Interviewer: The target is a GNAT family N-acetyltransferase from Hyphomicrobiales: MIEANLLRTLEEKVAIEEAQFDDLPAIIAIDSDLTGIQKPETWYGYYAPVMTGAQRTFMVARHDGAVVGYVVGEVRAWEFGSPPCGWLFAIGVRKDVRLAGIGTLLFNALQERFRRLGVHTMRTMLHIDDHLLISFFRSHGMTAGPFIELEMGISSGPGDA

The starting minibinder has 75 residues: DFLKKLLKKISSSSSDDRAYFIAFYYIFEMAEENKKNKKIRKELKKFLEYLKKMFKEHKNEVFDKMADQLLKLLK

The predicted pose of the binder on its target:
Amino acid sequence: MIEANLLRTLEEKVAIEEAQFDDLPAIIAIDSDLTGIQKPETWYGYYAPVMTGAQRTFMVARHDGAVVGYVVGEVRAWEFGSPPCGWLFAIGVRKDVRLAGIGTLLFNALQERFRRLGVHTMRTMLHIDDHLLISFFRSHGMTAGPFIELEMGISSGPGDA
Amino acid sequence: DFLKKLLKKISSSSSDDRAYFIAFYYIFEMAEENKKNKKIRKELKKFLEYLKKMFKEHKNEVFDKMADQLLKLLK
């Protein structure tokens, strides 16, 4: 948990802004460094609704002109019977940035955006083994919700590798 | 060259949207890596104008807007 004085200092050095199209390569680089997987088409797809006026929140943290983190979310409604809620799809911070609390700034900005949009519940989904990210979200007040994830494999069919 | 490889990837993709998103990523990288190479930037501009024509014919609003953003970077 980051102290309030440290957050104020960060807010003087780090800007939380709407992501621009030109930010996408930097976001892709951060994600690929964090995950080991380069998936540029996913990130362009995440950004595409912003360009057509959909209510997708896509913000970046910027320090000294460079993208150092990102957060993506959207209000979702009536899926699986759920009243409107805010979904956090992705959050990431550059590994080599030594400014603690950037993730908290991004989380708080998304939460505030959802509050202004009139929703009172924020949700996300994580891999069960991502203990650091689980700890991060719990430190911000997130707890287990009323939904569970279920999965099954789907055959690739004959001839697929 | 690289543009030919990119066209090959676009034409062989099983997902039109994914292929175009990949193309935009590589075009952006090439534009940034070659800010002062007028020949390469001219070829990128020609390729983007070709893609833009295709997007209008198929009413792909988001791809048309992305192409416009890349064209601004090439000017």

Where is the site?

Designer: It comprises target F21, D22, P25, I28, P40, E41, T42, Y44, G45, A48, M51 and T52, all in helices, plus Q38 in a loop. Every structure and change in binding here comes from computation, not measurement.

Interviewer: The first candidate mutates the binder with K59→G, in a loop, and Q69→E, in helix 4. What happens?

Designer: The starting design has no reliable placement, so their original contacts are unknown. The candidate is a better predicted binder and becomes the parent. E69 lies against target F21, while G59 makes no lasting contact. Neither can be credited alone.

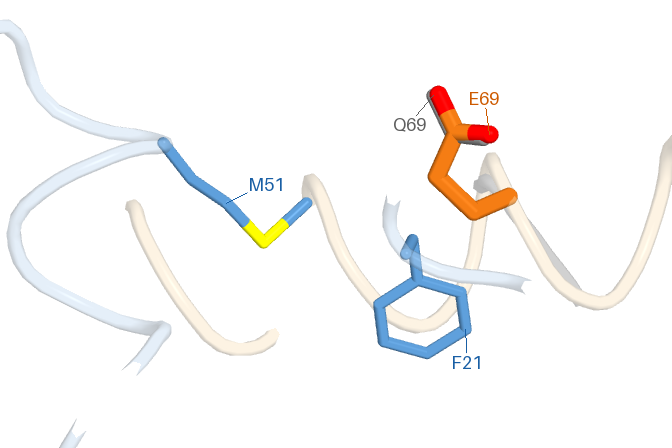
Q69→E is shown near target F21 and M51, with the old side chain gray, the new one orange and target residues blue. Only one of the repeated predictions is pictured each time, with dashes for its possible hydrogen bonds; the description keeps to bonds found in a majority of the models.

Interviewer: What about F28→H, in helix 2, where the phenylalanine touches target F21, D22 and P25?

Designer: It is predicted to improve binding and is kept. Histidine preserves those contacts and hydrogen-bonds to target Y44, so a polar ring probably suits this partly polar spot. Elsewhere, binder R18 gains a salt bridge to target E41, and binder Y25 stops resting against target Q38.

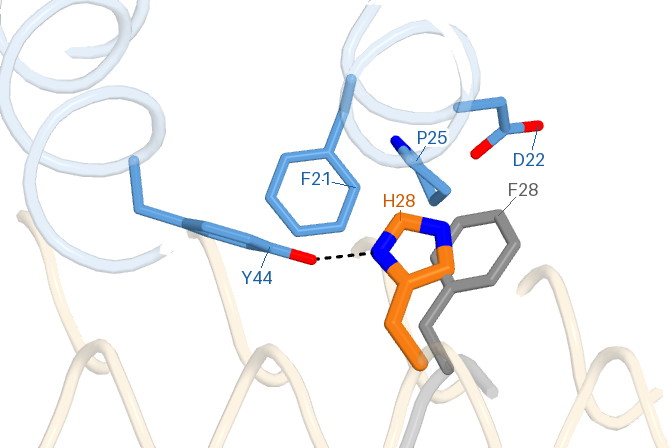
F28→H is shown with target F21, D22, P25 and Y44.

Interviewer: And R18→D with M66→W? The arginine pairs with target E41, and the methionine, in helix 4, nestles among target F21, Y44, A48 and M51.

Designer: This is a far poorer predicted binder, with no dependable placement. Aspartate may repel target E41, and tryptophan may be too bulky.

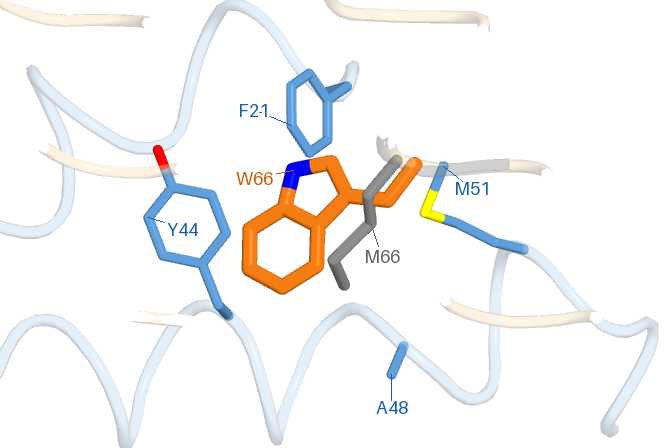
M66→W is overlaid on the parent's pose beside target F21, Y44, A48 and M51.

Interviewer: Take H28→A, E69→Q and L70→K. All three old residues touch target F21. The histidine also bonds to target Y44, and the glutamate sits near the like-charged target D22.

Designer: Together they are predicted to be strongly deleterious, and the pose becomes uncertain. Losing the histidine's bond and putting a charge against an aromatic ring could outweigh any relief of repulsion.

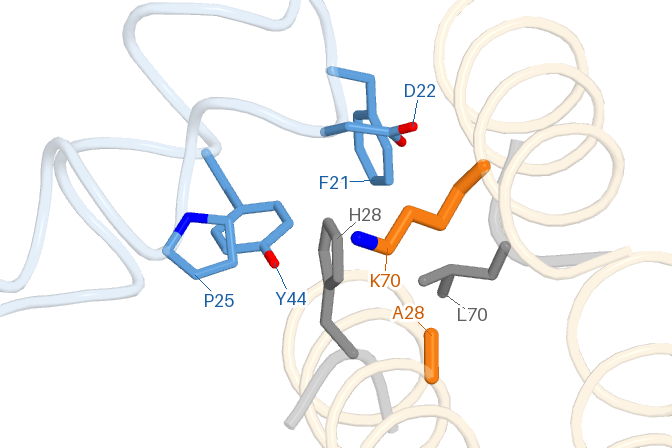
H28→A and L70→K are overlaid on the parent's pose near target F21, D22, P25 and Y44.

Interviewer: How about F24→D, K65→R and L73→Y? The phenylalanine meets target Y44, the lysine touches target M51 and hydrogen-bonds to its backbone, and the leucine contacts target D22.

Designer: They are predicted to impair binding severely, leaving no trustworthy pose. Replacing an aromatic contact with a charge is a plausible cause, though the other mutations may contribute.

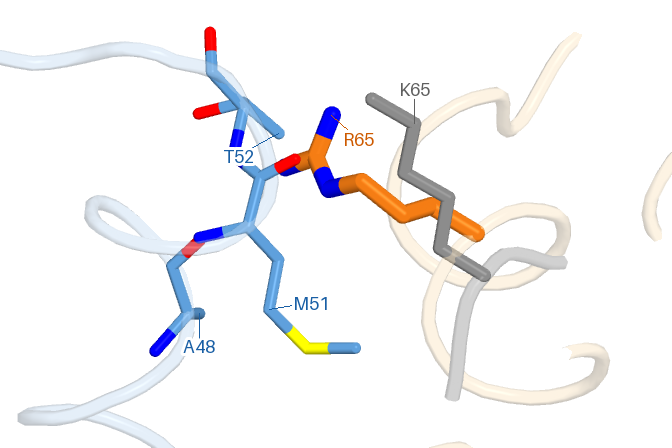
K65→R is overlaid on the parent's pose near target A48, M51 and T52.

Interviewer: Suppose F24→L comes with V62→R, where the valine sits against target A48 and T52?

Designer: That gives a much poorer predicted binder that cannot be placed reliably. Arginine may not fit where a small nonpolar side chain meets the target helix, and leucine may cover target Y44 less well.

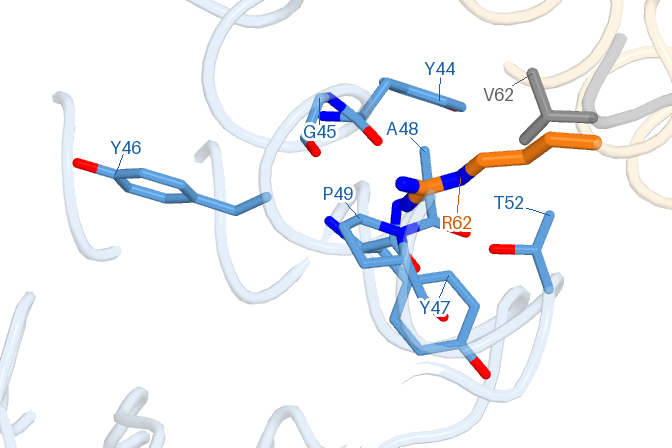
V62→R is overlaid on the parent's pose near target Y44, G45, A48 and T52.

Interviewer: What does M66→Q do alone, amid target F21, Y44, A48 and M51?

Designer: It is predicted to be highly deleterious, and no clear pose remains. Glutamine is about methionine's size, so the likely problem is a polar amide in a hydrophobic hollow.

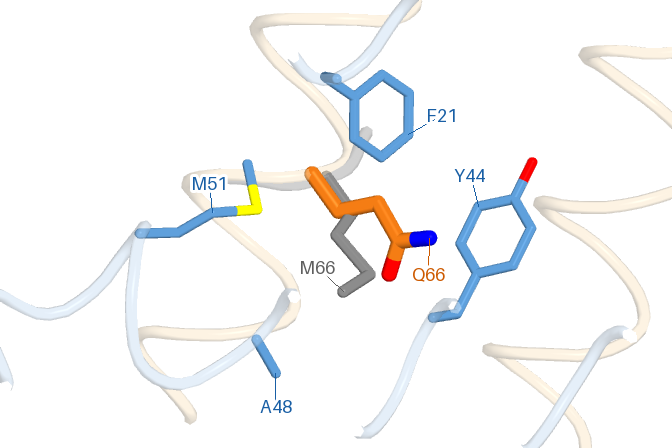
M66→Q is overlaid on the parent's pose among target F21, Y44, A48 and M51.

Interviewer: And R18→A alone, at the salt bridge with target E41?

Designer: That is predicted to be roughly neutral, so the parent stays. Alanine only grazes target E41, while binder Y25 regains contact with target Q38. The bridge seems dispensable, perhaps because water competes for exposed charges.

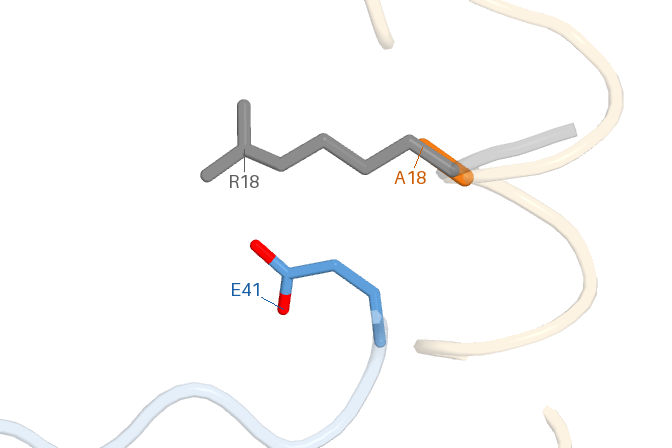
R18→A is shown with target E41.

Interviewer: What if R18→F, beside target E41, accompanies M66→L in the hydrophobic hollow?

Designer: Binding is predicted to be greatly impaired, with no convincing placement. Since the arginine is dispensable, branched leucine may fit worse than flexible methionine, but an unwelcome ring at binder position 18 could also explain it.

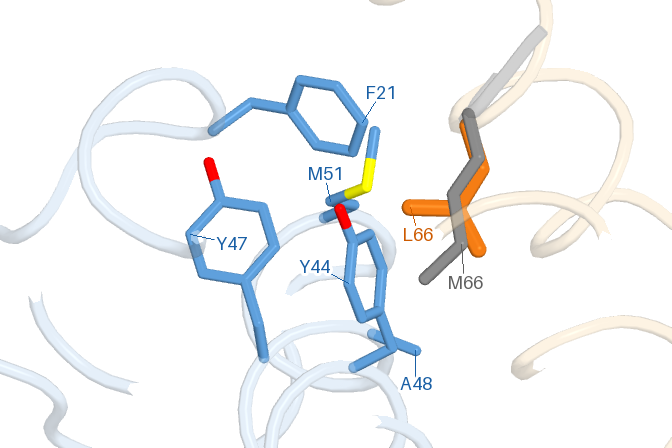
M66→L is shown with target F21, Y44, Y47, A48 and M51.

Interviewer: Consider H28→N, V62→I and M66→F. The histidine touches target F21, D22 and P25, the valine target A48 and T52, and the methionine fills the hollow.

Designer: The candidate is a poorer predicted binder. I62 and F66 keep their predecessors' partners. N28 still hydrogen-bonds to target Y44 but loses the ring's other contacts, and binder R18 loses its salt bridge. The hydrogen bond may be insufficient without the packing, though nothing isolates that.

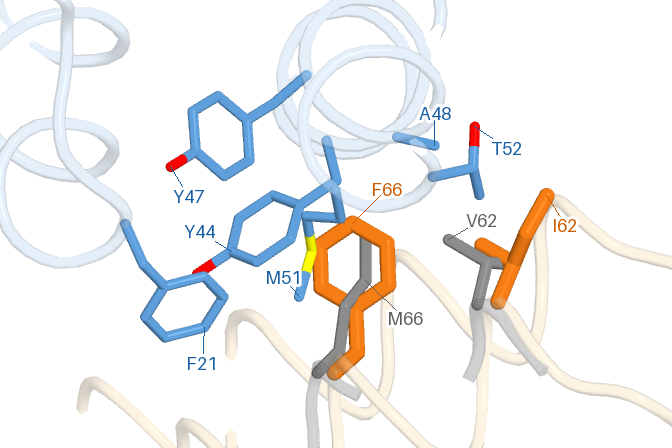
M66→F and V62→I are shown with target F21, Y44, A48, M51 and T52.

Interviewer: What about F21→W and E69→L? The binder's own F21 lies over target E41, Y44 and G45, while its E69 touches target F21.

Designer: The pair is predicted to be very deleterious, and the binder has no settled position. Glycine allows a close approach to the target helix, where a larger ring may fit poorly. The leucine's share is unknown.

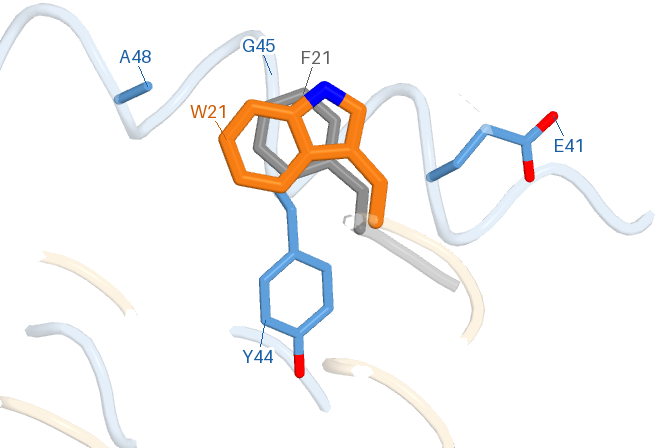
F21→W is shown with target E41, Y44, G45 and A48.

Interviewer: And I22→R with E32→F, both in helix 2? The isoleucine touches target E41, and the glutamate has no consistent partner.

Designer: These are predicted to be beneficial, and both carry forward. R22 keeps the contact with target E41 and adds a salt bridge, while F32 rests on target P25. Binder H28 gains a hydrogen bond to target D22 and packing against Y44, and binder V62 reaches target M51. Charge pairing and covering the proline could both help.

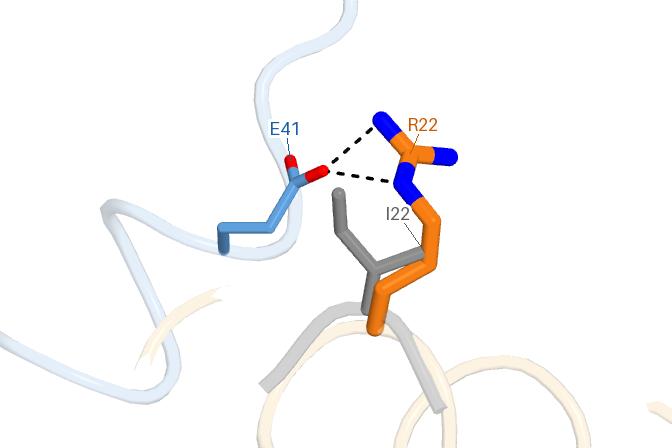
I22→R is shown with target E41.

Interviewer: How do Y25→V and H28→F fare? The tyrosine touches target I28, P40 and Y44 and hydrogen-bonds to Q38. The histidine bonds to target D22 and Y44.

Designer: They make a far poorer predicted binder, without a credible pose. Phenylalanine cannot form the histidine's bonds, but an earlier parent held a pose with it, so valine's short reach probably matters too.

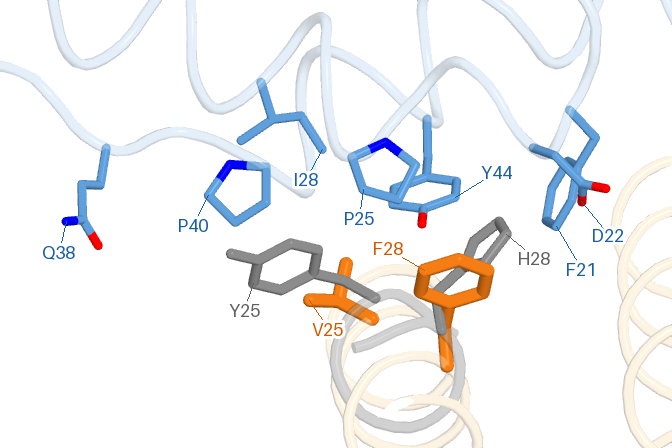
H28→F and Y25→V are shown with target F21, D22, P25, I28, Q38, P40 and Y44.

Interviewer: What of A23→I, Y25→F and F63→L? Of the old residues, only the tyrosine steadily engages the target, including its bond to Q38.

Designer: This combination is predicted to improve binding and becomes the parent. F25 gives up that bond but touches target P25, I28, Q38, P40 and Y44, and binder H28 packs against target D22. I23 and L63 make no persistent contact. The ring seems more important than the hydroxyl, although the other mutations could help indirectly.

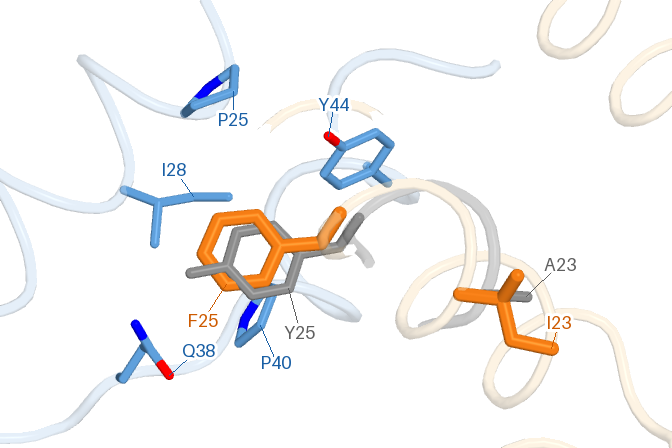
Y25→F and A23→I are shown with target P25, I28, Q38, P40 and Y44.

Interviewer: Now R18→Y, F24→I and L70→F, where the old residues touch target E41, Y44 and F21, respectively?

Designer: The set is predicted to impair binding greatly, and the placement is unreliable. These largely hydrophobic replacements may have the wrong shapes, but the contacts cannot show which is responsible.

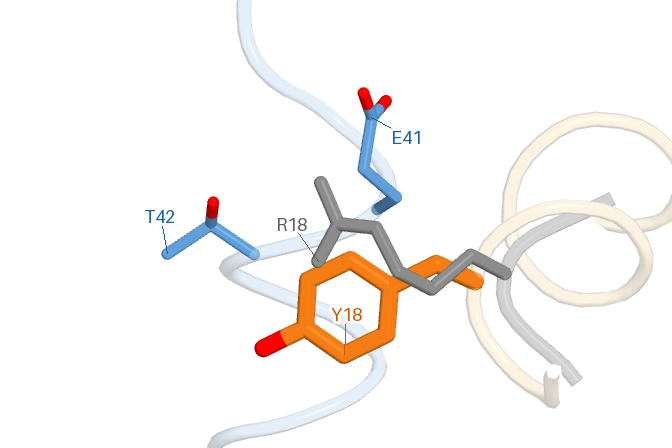
R18→Y is shown with target E41 and T42.

Interviewer: And F21→Y, over target E41, Y44 and G45, with L73→K, against target D22?

Designer: The result is a poorer predicted binder. Y21 keeps the same partners, K73 scarcely reaches target D22, and binder H28 no longer packs against that aspartate. The opposite charge yields no salt bridge, so lost packing may be the cost, or perhaps the added hydroxyl.

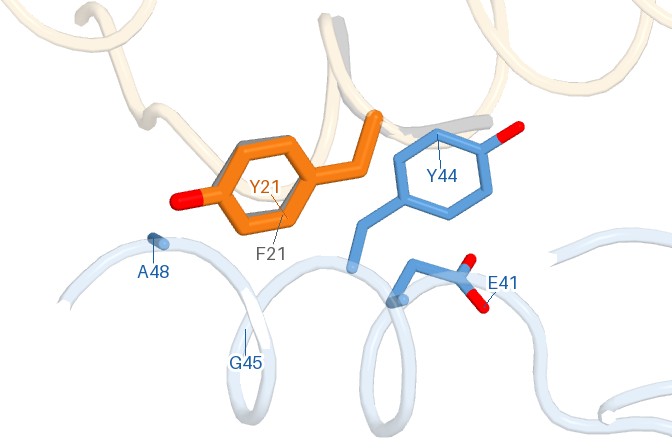
F21→Y is shown with target E41, Y44, G45 and A48.

Interviewer: What about M66→S, in the hollow between target F21, Y44, A48 and M51?

Designer: Serine is predicted to be severely deleterious, leaving the pose undefined. Being small and polar, it probably leaves the hydrophobic space unfilled.

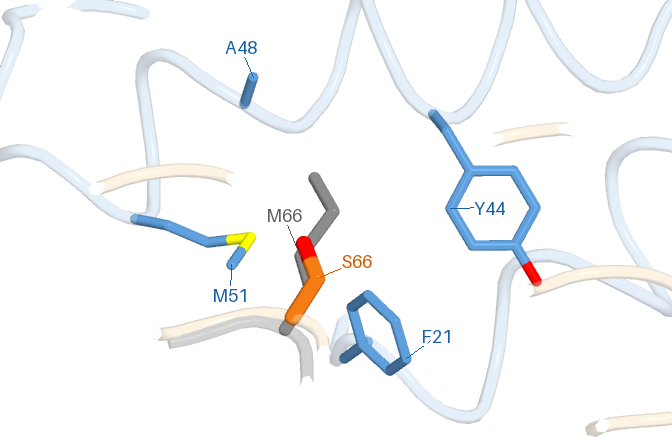
M66→S is overlaid on the parent's pose among target F21, Y44, A48 and M51.

Interviewer: And S14→N with S15→G, at loop serines that have no regular target contact?

Designer: They are predicted to be essentially neutral and are not kept. Neither new residue engages the target steadily, which probably explains it.

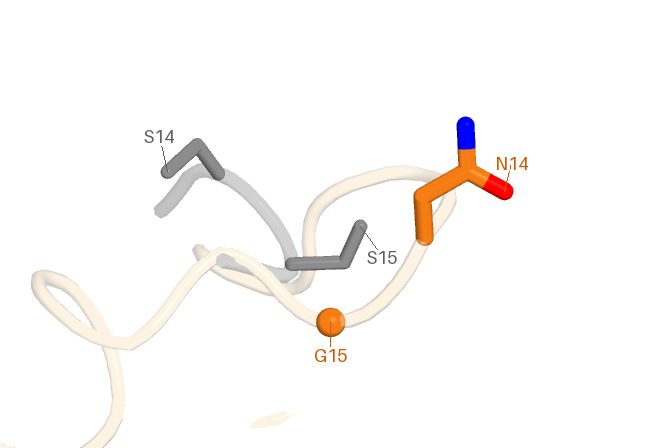
S14→N and S15→G are shown with the parent overlaid on the new pose and no target residue near enough to draw.

Interviewer: Which design is best overall?

Designer: The one carrying I22→R, A23→I, Y25→F, F28→H, E32→F, K59→G, F63→L and Q69→E. It is a far better predicted binder than the start, and its modelled interface is confident: DFLKKLLKKISSSSSDDRAYFRIFFYIHEMAFENKKNKKIRKELKKFLEYLKKMFKEHGNEVLDKMADELLKLLK

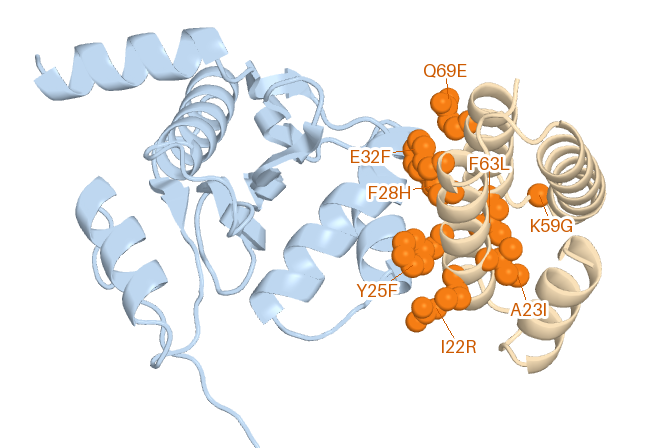
The whole complex shows the target in pale blue and the binder in pale orange, with side chains that differ from the start as orange spheres.

Interviewer: What does this target want from a binder?

Designer: The predictions favor close hydrophobic packing from helices 2 and 4, with a few polar partners. The clearest single-mutation evidence supports binder M66 among target F21, Y44, A48 and M51, and binder H28, whose ring packs while hydrogen-bonding to target D22 and Y44.

Grouped mutations give less certain support to phenylalanines at binder positions 21, 24 and 25 around target Y44, and at 32 over target P25. The same goes for binder R22 pairing with target E41, compact V62 against target A48 and T52, K65 bonding to the target M51 backbone, E69 and L70 against target F21, and L73 against target D22.

The predictions argue against polar residues at binder position 66 and, more tentatively, against losing the rings at 24, 25 and 28, enlarging the ring at 21, or placing charges at 24, 62 and 70. The salt bridge from binder position 18 and the loop serines at 14 and 15 appear to matter little.